Side-chain replacements in a nanobody modeled against a bacterial 5-oxoprolinase subunit B family protein

The starting design was a 117-residue nanobody (VHH), modeled with its binding loops and part of its framework against a largely aromatic surface of a bacterial 5-oxoprolinase subunit B family protein. All structures and effects on binding were computed, and none has been tested by experiment.

Target sequence: MAVVYDGPDLAEVAGQTGLSEAEVVAAHTATPWRVAFGGFAPGFAYLVGGDPRLRVPRRAEPRTTVPAGSVGLAGEFSGVYPRASPGGWQLIGRTDVVLWDLDREPPALLAAGATVRFVAVPA

Starting nanobody: QVQLQESGGGLVQAGGSLRLSCKASGISISRYDMTWYRQAPGKERELVALIGSGGGTFTVDSVKGRFTISRDNVQNTVYLEMNNLKPEDTAVYYCNADGPNLGGEYWGQGTQVTVSS

Structure prediction before any mutation:
């Protein structure tokens, strides 16, 4: 999954983990993540099994609007917001990948038990 | 007022079983992803199991096949069935209600589980 790592919380995540921003990106992309299961909205999946150095709390104050395609971290999880919604996950990047498409079979891109590898791409 | 109240903890011998409950008031758990965490003395809090608002479940590898998470939206309660308990399962177990789309999260006060050898 191609990601532009220009998320508004990338610097905050780096500070909380003691990593540089480049190291956060390297940690997020180097290890495949497993799809645990879907939740909150069609196309969303909790991703597990990433680098344990990326464990960060959710934001103390949530955003009123998180854009669709936002790539987030909270606790042991990563995930991608499939649609605009409020949210408190820390946002490290964005993707243009469509997570839920009724013209696709199955509509959800991320199926339970599958793996996801993130790839950093330029804006 | 929102409250999550864990119960069912206690002292149990290795190989034994416990059922934890997390009863919610002030919210409907049907709208939340519900999670059990645990924290052993001197260790960081760790994920144990998660059940989504849509009913999907996840259990960490260290307890997979031994622990089962479930929910009863009518009783507004989440359960953790713990079987074949080991001394390393000794911890305070916390219930959490959250979701990626939510503005805040709720935590219970925890219930102690102690597994003796």
């Amino acid at each position: 999954m191609a990601v532009v790592y220009d998320g508004p919380d990338l610097a905050e995540v780096a500070g909380q983990t003691g990593l540089s921003e480049a190291e956060v990106v390297a940690a997020h992309t180097a290890t495949p993540w497993r799809v645990a299961f879907g939740g909150f909205a069609p196309g969303f999946a909790y991703l597990v099994g990433g680098d344990p150095r990326l464990r960060v709390p959710r934001r103390a104050e949530p955003r009123t609007t998180v854009p669709a395609g936002s790539v987030g971290l909270a606790g042991e999880f990563s995930g991608v917001y499939p649609r605009a919604s409020p949210g408190g996950w820390q946002l490290i990047g964005r993707t243009d990948v469509v997570l839920w498409d009724l013209d696709r079979e199955p509509p959800a891109l991320l199926a339970a038990g599958a793996t996801v590898r993130f790839v950093a791409v330029p804006a | 007022q929102v409250q999550l109240q864990e119960s069912g903890g206690g002292l149990v011998q290795a190989g034994g079983s416990l059922r934890l409950s997390c009863k919610a008031s002030g919210i409907s758990i049907s709208r939340y992803d519900m999670t059990w965490y645990r924290q052993a003395p001197g260790k960081e809090r760790e994920l144990v199991a998660l059940i989504g608002s849509g009913g999907g479940t996840f259990t960490v590898d260290s307890v997979k096949g031994r622990f089962t998470i479930s929910r009863d939206n009518v009783q507004n309660t989440v359960y953790l069935e713990m079987n074949n308990l080991k001394p390393e399962d000794t911890a305070v177990y916390y219930c959490n209600a959250d979701g990626p789309n939510l503005g805040g999260e709720y935590w219970g006060q925890g219930t102690q589980v102690t597994v003796s050898s």

Residues are numbered sequentially along each chain, without an antibody numbering scheme. Nanobody Leu47 (framework), Leu50 and Phe58 (CDR2) covered target strand residues Ala36, Phe37, Tyr46, Val48 and Phe77, while Asp33 (CDR1) hydrogen-bonded to Tyr46. In CDR3, Pro100 sat among target aromatic rings, and Asp98, Gly99, Leu102 and Glu105 gathered around target Arg58. Each variant was built on, and compared with, the best design so far, called the template. Replacements always refer to the nanobody.

1. D98Y reduced predicted binding. Asp98 in CDR3 had formed a salt bridge with target Arg58. Tyrosine removes the charge and adds a large ring, which may have been hard to accommodate, but the variant could not be placed reliably on the target.

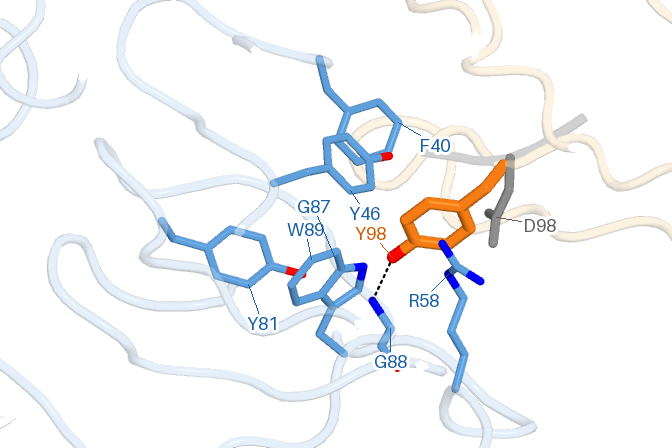
D98Y near target Tyr46, Arg58 and Trp89, with the old side chain gray, the new one orange and target residues blue. Each close-up shows one of several predicted models, with close polar atoms joined by dashes; the text goes by what most predictions agree on, which may be fewer bonds.

2. The P100L variant ranked lower. Pro100 had nestled against target Phe40, Phe44, Tyr81 and Trp89, with its backbone hydrogen-bonded to Tyr81. Leucine is also hydrophobic but lacks the compact ring that restrains the loop, a possible reason why no dependable binding mode emerged.

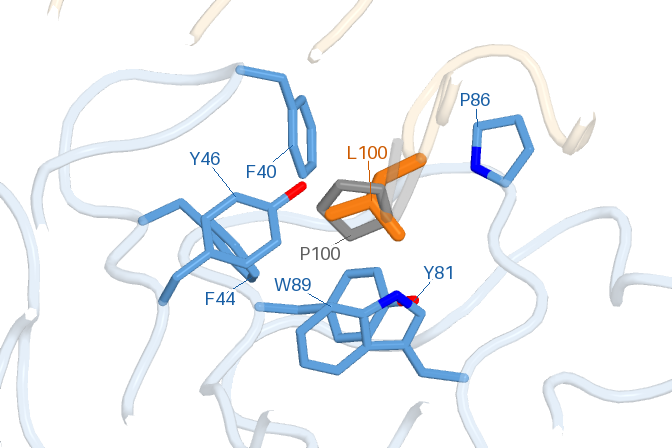
P100L among target Phe40, Phe44, Tyr81 and Trp89.

3. With G99Y, the design came out behind in the prediction. The backbone of Gly99 had accepted a hydrogen bond from target Arg58. A rigid aromatic side chain might disturb this stretch of CDR3, although the model was too uncertain to show it.

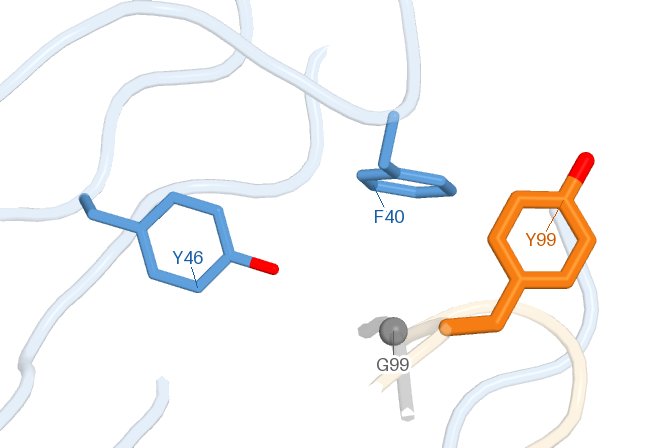
G99Y beside target Phe40 and Tyr46.

4. Predicted binding was reduced by F58L. The CDR2 phenylalanine had rested on target Ala36, Phe37 and Val48. Leucine's position was unresolved, but its smaller, branched side chain would be expected to cover this hydrophobic patch less well.

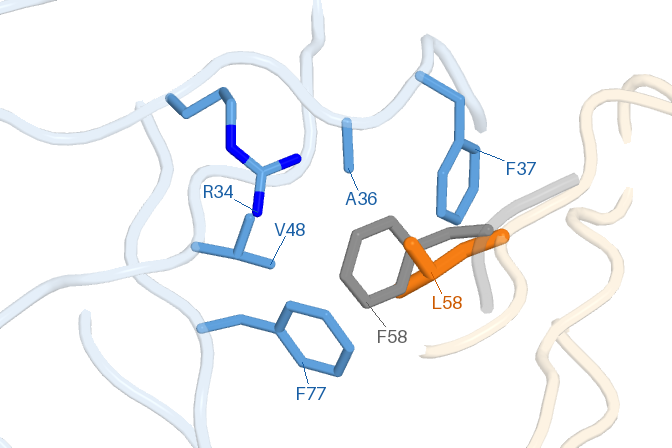
F58L with target Ala36, Phe37 and Val48.

5. D33E ranked below the template. Asp33 had both leaned on and hydrogen-bonded to target Tyr46. Glutamate keeps the charge but carries it one carbon farther out, perhaps spoiling that geometry; no trustworthy complex was obtained.

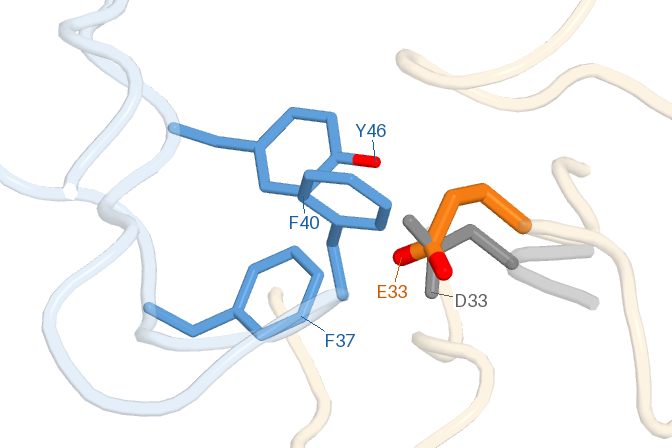
D33E near target Phe37, Phe40 and Tyr46.

6. The N101V variant also fell behind in the prediction. Asn101 in CDR3 had lain against target Phe40. Valine might seem a suitable partner for a ring, but its branching restricts backbone shape and may have strained the loop. Its contacts could not be assigned.

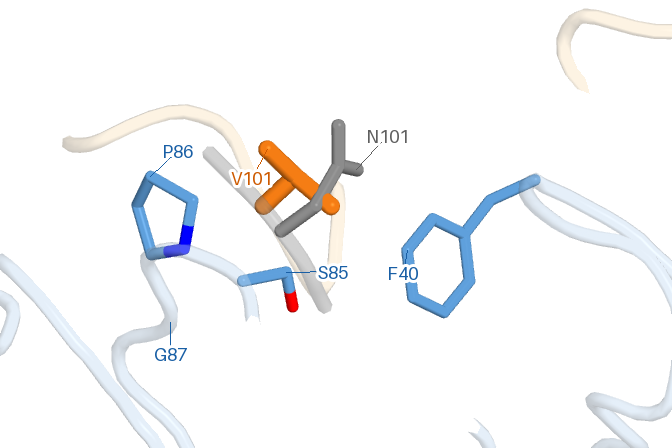
N101V beside target Phe40 and Pro86.

7. E105D reduced predicted binding. Glu105 in CDR3 had run alongside target Arg58, which the shorter aspartate may have reached less easily in this template. The variant's placement was too doubtful to confirm this.

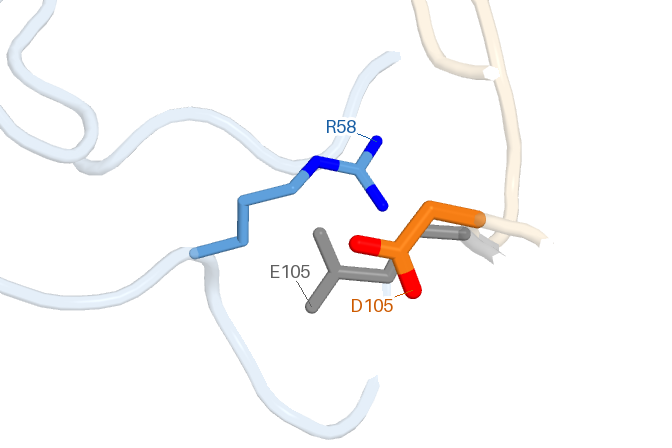
E105D next to target Arg58.

8. G99F/E105H ranked lower. Both original residues had contacted target Arg58, Gly99 through its backbone and Glu105 through its side chain. The pair introduced a ring and removed a negative charge, and without a credible model the effects could not be separated.

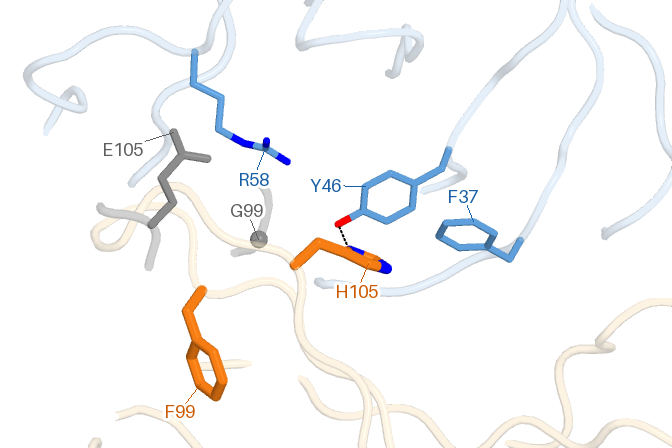
G99F/E105H with target Phe37, Tyr46 and Arg58.

9. For P100A, predicted binding was reduced. Alanine offers less surface than proline to the target's aromatic cluster, and its fit could not be established. With both a smaller and a larger residue ranking lower, the shape and rigidity of proline appeared to matter.

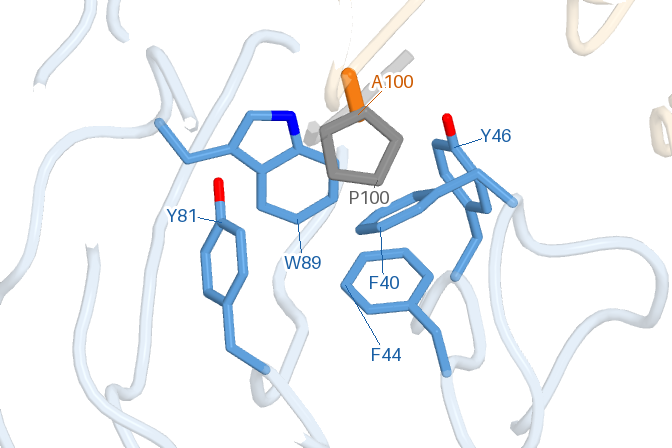
P100A among target Phe40, Phe44, Tyr81 and Trp89.

10. G99R improved predicted binding and became the template. Arg99 made no persistent target contact, and the former backbone bond to target Arg58 was gone. Elsewhere, nanobody Pro100 gained a backbone-to-backbone hydrogen bond with target Gly88, and Glu105 a salt bridge with Arg58. Nanobody Leu50 and Phe58 lost contact with target Phe37, and Leu50 also with Phe77. The benefit was probably indirect, through a repositioned CDR3 that could accept flexible arginine more readily than a ring.

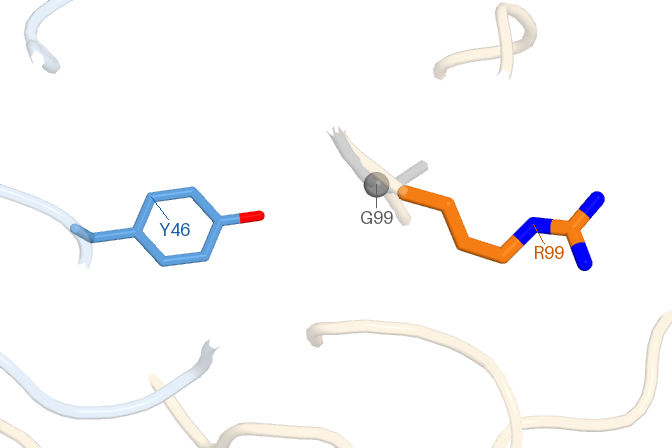
G99R near target Tyr46.

11. D98S came out far ahead in the prediction and was carried forward. Serine exchanged the salt bridge to target Arg58 for a hydrogen bond while remaining packed against it. Nanobody framework residue Tyr37 now touched and hydrogen-bonded to target Glu76, and Leu50 regained target Phe37. With Glu105 already pairing with Arg58, a small neutral hydroxyl may have allowed a closer fit than either aspartate or bulky tyrosine.

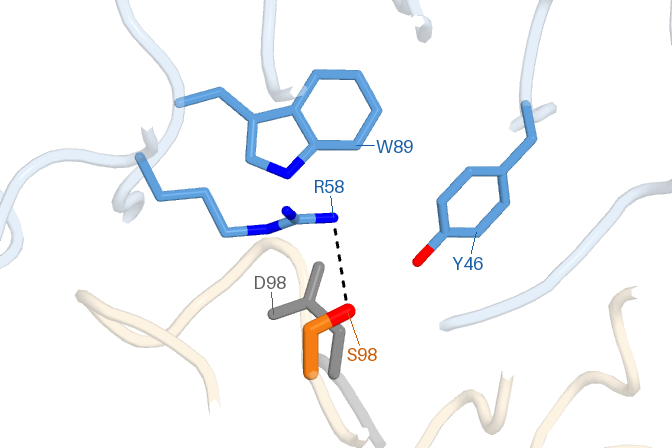
D98S with target Tyr46, Arg58 and Trp89.

12. R99G/E105D left predicted binding essentially unchanged, and the template was retained. Where Arg99 had lacked steady contacts, glycine only grazed target Tyr46, Arg58 and Trp89. Asp105 kept the salt bridge to Arg58 without glutamate's packing, and nanobody Leu102 gained a backbone bond with target Gly88. Neither Arg99 nor Glu105 seemed indispensable once Ser98 was present, although the replacements could have offset each other.

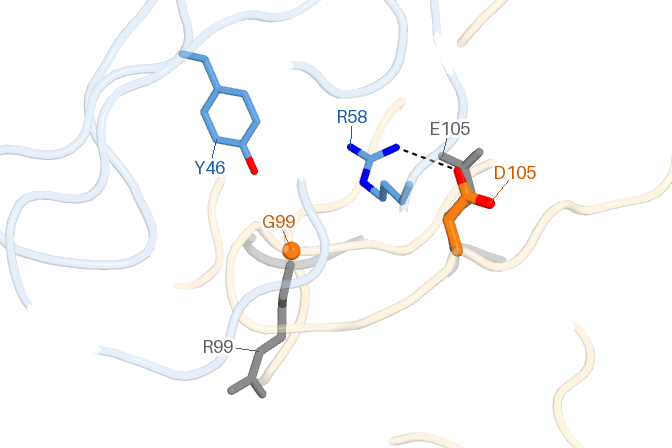
R99G/E105D near target Tyr46 and Arg58.

13. The CDR2 pair L50S/G54N ranked higher and became the template. Leu50 had contacted target Phe37, Tyr46 and Phe77, whereas serine kept only Phe37. Asn54 brushed target Gly38 and Gly39, where glycine had made no lasting contact. Nanobody Ser53 gained a hydrogen bond to the backbone of target Phe40, and Phe58 returned to target Phe37. Less bulk at position 50 may have let CDR2 settle closer, but neither replacement was tested alone.

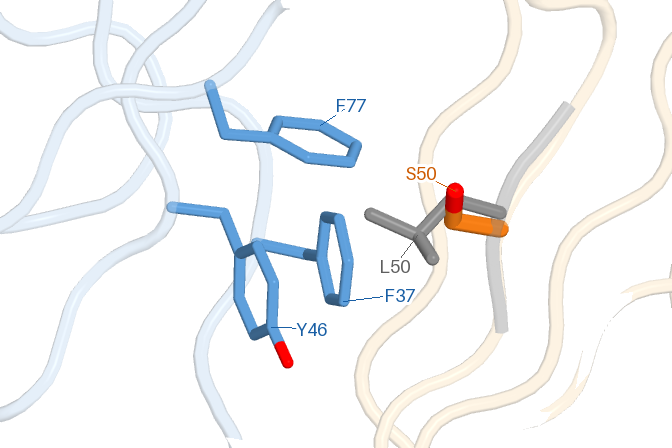
L50S with target Phe37, Tyr46 and Phe77.

14. Predicted binding was greatly reduced by F58M/P100L. Met58 retained target Ala36 and Phe37 but lost Val48. Leu100 kept target Phe44, Tyr81 and Trp89, but lost proline's packing on Phe40 and Tyr46 and its backbone bonds to Tyr81 and Gly88. The nanobody's Ser53 hydrogen bond and the packing of Tyr37 and Ser98 also disappeared. The losses at position 100 fitted the earlier proline replacements, though Met58 may have contributed.

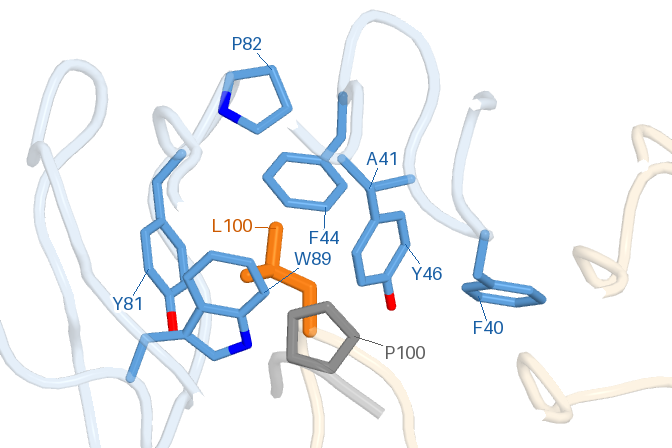
P100L surrounded by target Phe40, Phe44, Tyr46, Tyr81 and Trp89.

15. S50G/L102A improved predicted binding, and both replacements entered the template. Gly50 made only marginal contact with target Phe37, on which serine had packed, and nanobody Thr35 now met that ring. Leu102 had skimmed target Pro62 and Gly88; alanine formed a backbone-to-backbone hydrogen bond with Gly88. Nanobody Asp33 gained contact with target Gly39, while Asn101 left target Pro86. Trimming side chains plausibly let neighbors and backbone approach the target, though the share of each replacement was unknown.

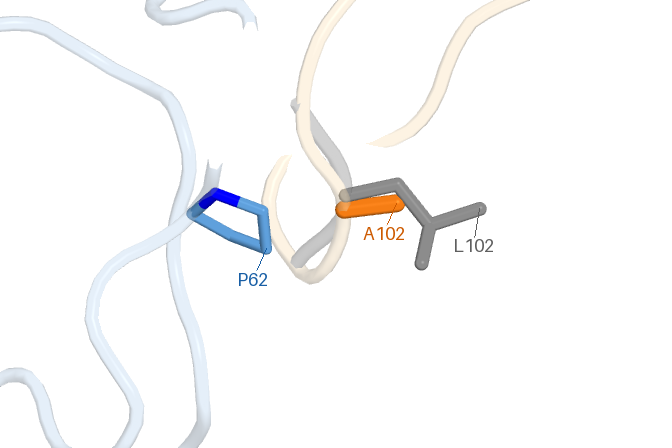
L102A beside target Pro62.

16. G103W/G104E ranked far lower. In CDR3, Trp103 packed on target Pro62, which glycine had hardly reached. Glu104, however, lost glycine's backbone-to-backbone bond with target Arg59 and scarcely met Arg58. Nanobody Ser98 lost its hydrogen bond to Arg58, and Thr35 and Tyr37 lost packing. New contacts from nanobody Asn54, Phe58 and Ala102 evidently did not compensate, suggesting that this turn needed the smallness or flexibility of at least one glycine.

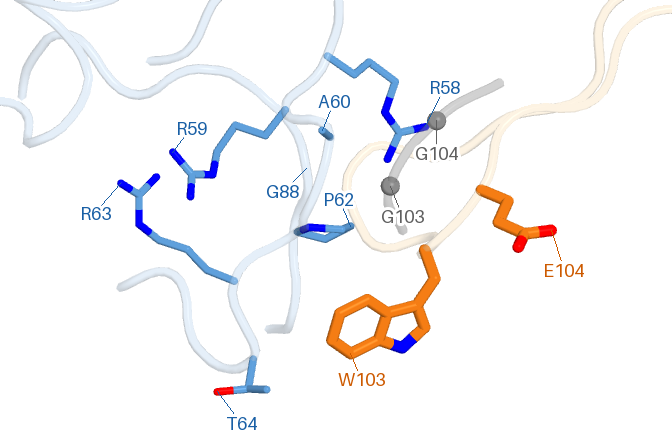
G103W/G104E along target Arg58, Arg59, Ala60 and Pro62.

17. D33V/G52T came out far behind in the prediction. Val33 packed on target Phe37 and Tyr46 but gave up aspartate's hydrogen bond to Tyr46 and its contact with Gly39. In CDR2, Gly52 had lightly touched target residues 37 to 39; threonine packed on Phe37 and bonded to the Gly38 backbone. Nanobody Phe58 gained target Val48, but Thr35 lost its packing, and Ser53 and Ala102 their hydrogen bonds. Either the missing carboxylate or the added bulk could have been responsible.

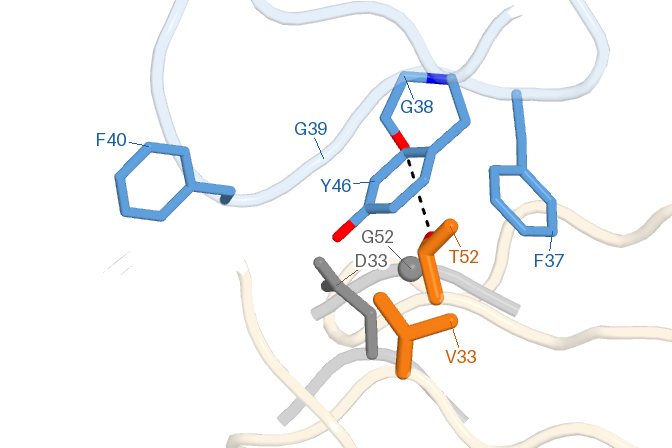
D33V/G52T with target Phe37, Gly38, Gly39 and Tyr46.

18. F58L, made on the current template, again reduced predicted binding. Leucine contacted target Ala36 and Phe37 just as phenylalanine had, and the only loss was between nanobody Asp33 and target Gly39. These contacts explained little, although a flat ring may simply fit the patch better.

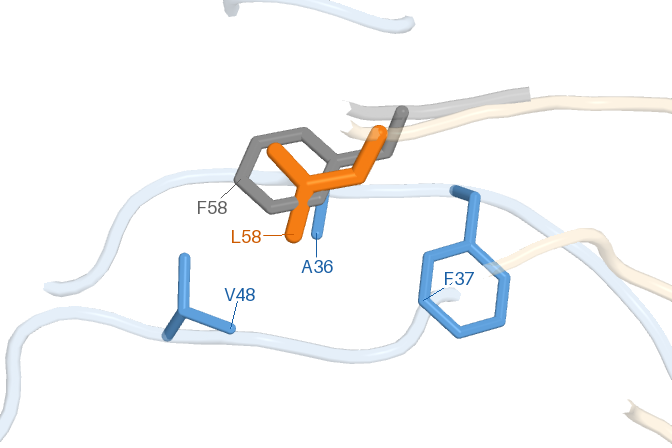
F58L against target Ala36, Phe37 and Val48.

19. With G52S/A102G, predicted binding was greatly reduced. Ser52 packed on target Phe37 and bonded to the Gly38 backbone, while nanobody Ser53 lost its bond to target Phe40 and Asp33 its contact with Gly39. Gly102 lost alanine's backbone bond to target Gly88 and only skirted that loop. Serine and threonine at position 52 thus came with the same exchange of hydrogen bonds, suggesting that a side chain there displaced CDR2, though neither was tested alone.

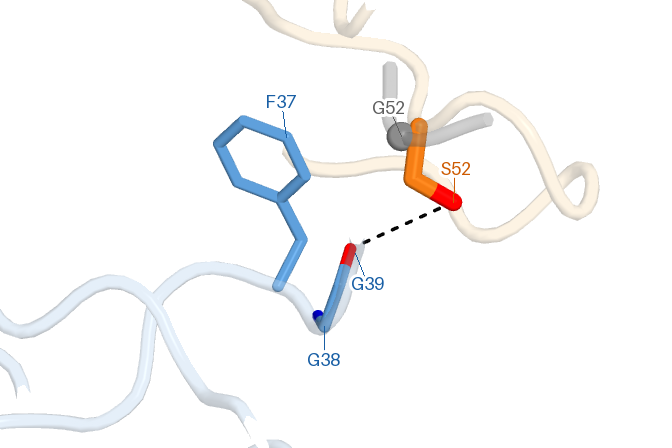
G52S with target Phe37, Gly38 and Gly39.

The best design overall was variant 15, carrying L50G/G54N/D98S/G99R/L102A. It ranked far above the starting design, and its interface was modeled with confidence.

Final nanobody: QVQLQESGGGLVQAGGSLRLSCKASGISISRYDMTWYRQAPGKERELVAGIGSNGGTFTVDSVKGRFTISRDNVQNTVYLEMNNLKPEDTAVYYCNASRPNAGGEYWGQGTQVTVSS

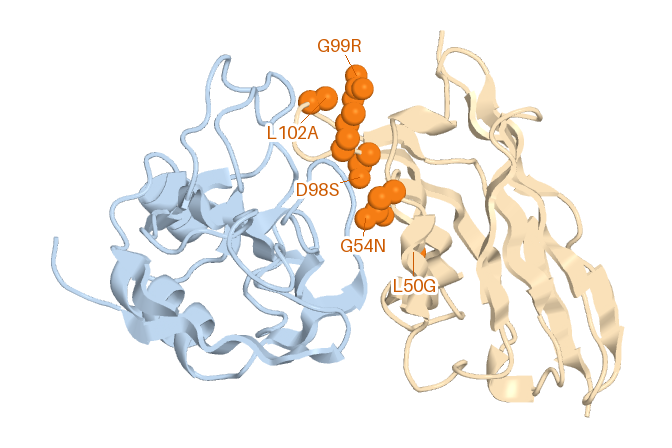
The final complex, with the target pale blue, the nanobody pale orange and side chains that differ from the start as orange spheres.

Against this target, the predictions favored proline at nanobody position 100, set among target Phe40, Phe44, Tyr46, Tyr81 and Trp89. Target Arg58 was best served by a small hydroxyl at 98 together with an acidic residue at 105. On the target strands, the preferred partners were an aromatic ring at 58 for Ala36 and Phe37, and a short carboxylate at 33 for Tyr46. Nanobody Thr35, Tyr37, Leu47 and Asn101 completed the surface against target Phe37, Glu76, Phe77 and Phe40, respectively.

The predictions also favored small residues where the chains came close, although that evidence came from paired replacements: glycine at nanobody positions 50, 52, 103 and 104, and alanine at 102. These accompanied hydrogen bonds from nanobody Ser53, Ala102 and Gly104 to the backbone of target Phe40, Gly88 and Arg59. The changes to avoid, by prediction, were replacing Pro100 or Phe58, lengthening Asp33, placing valine at 101 or aromatic rings at 98 or 99, and adding side chains that gain a local contact at the cost of those backbone hydrogen bonds.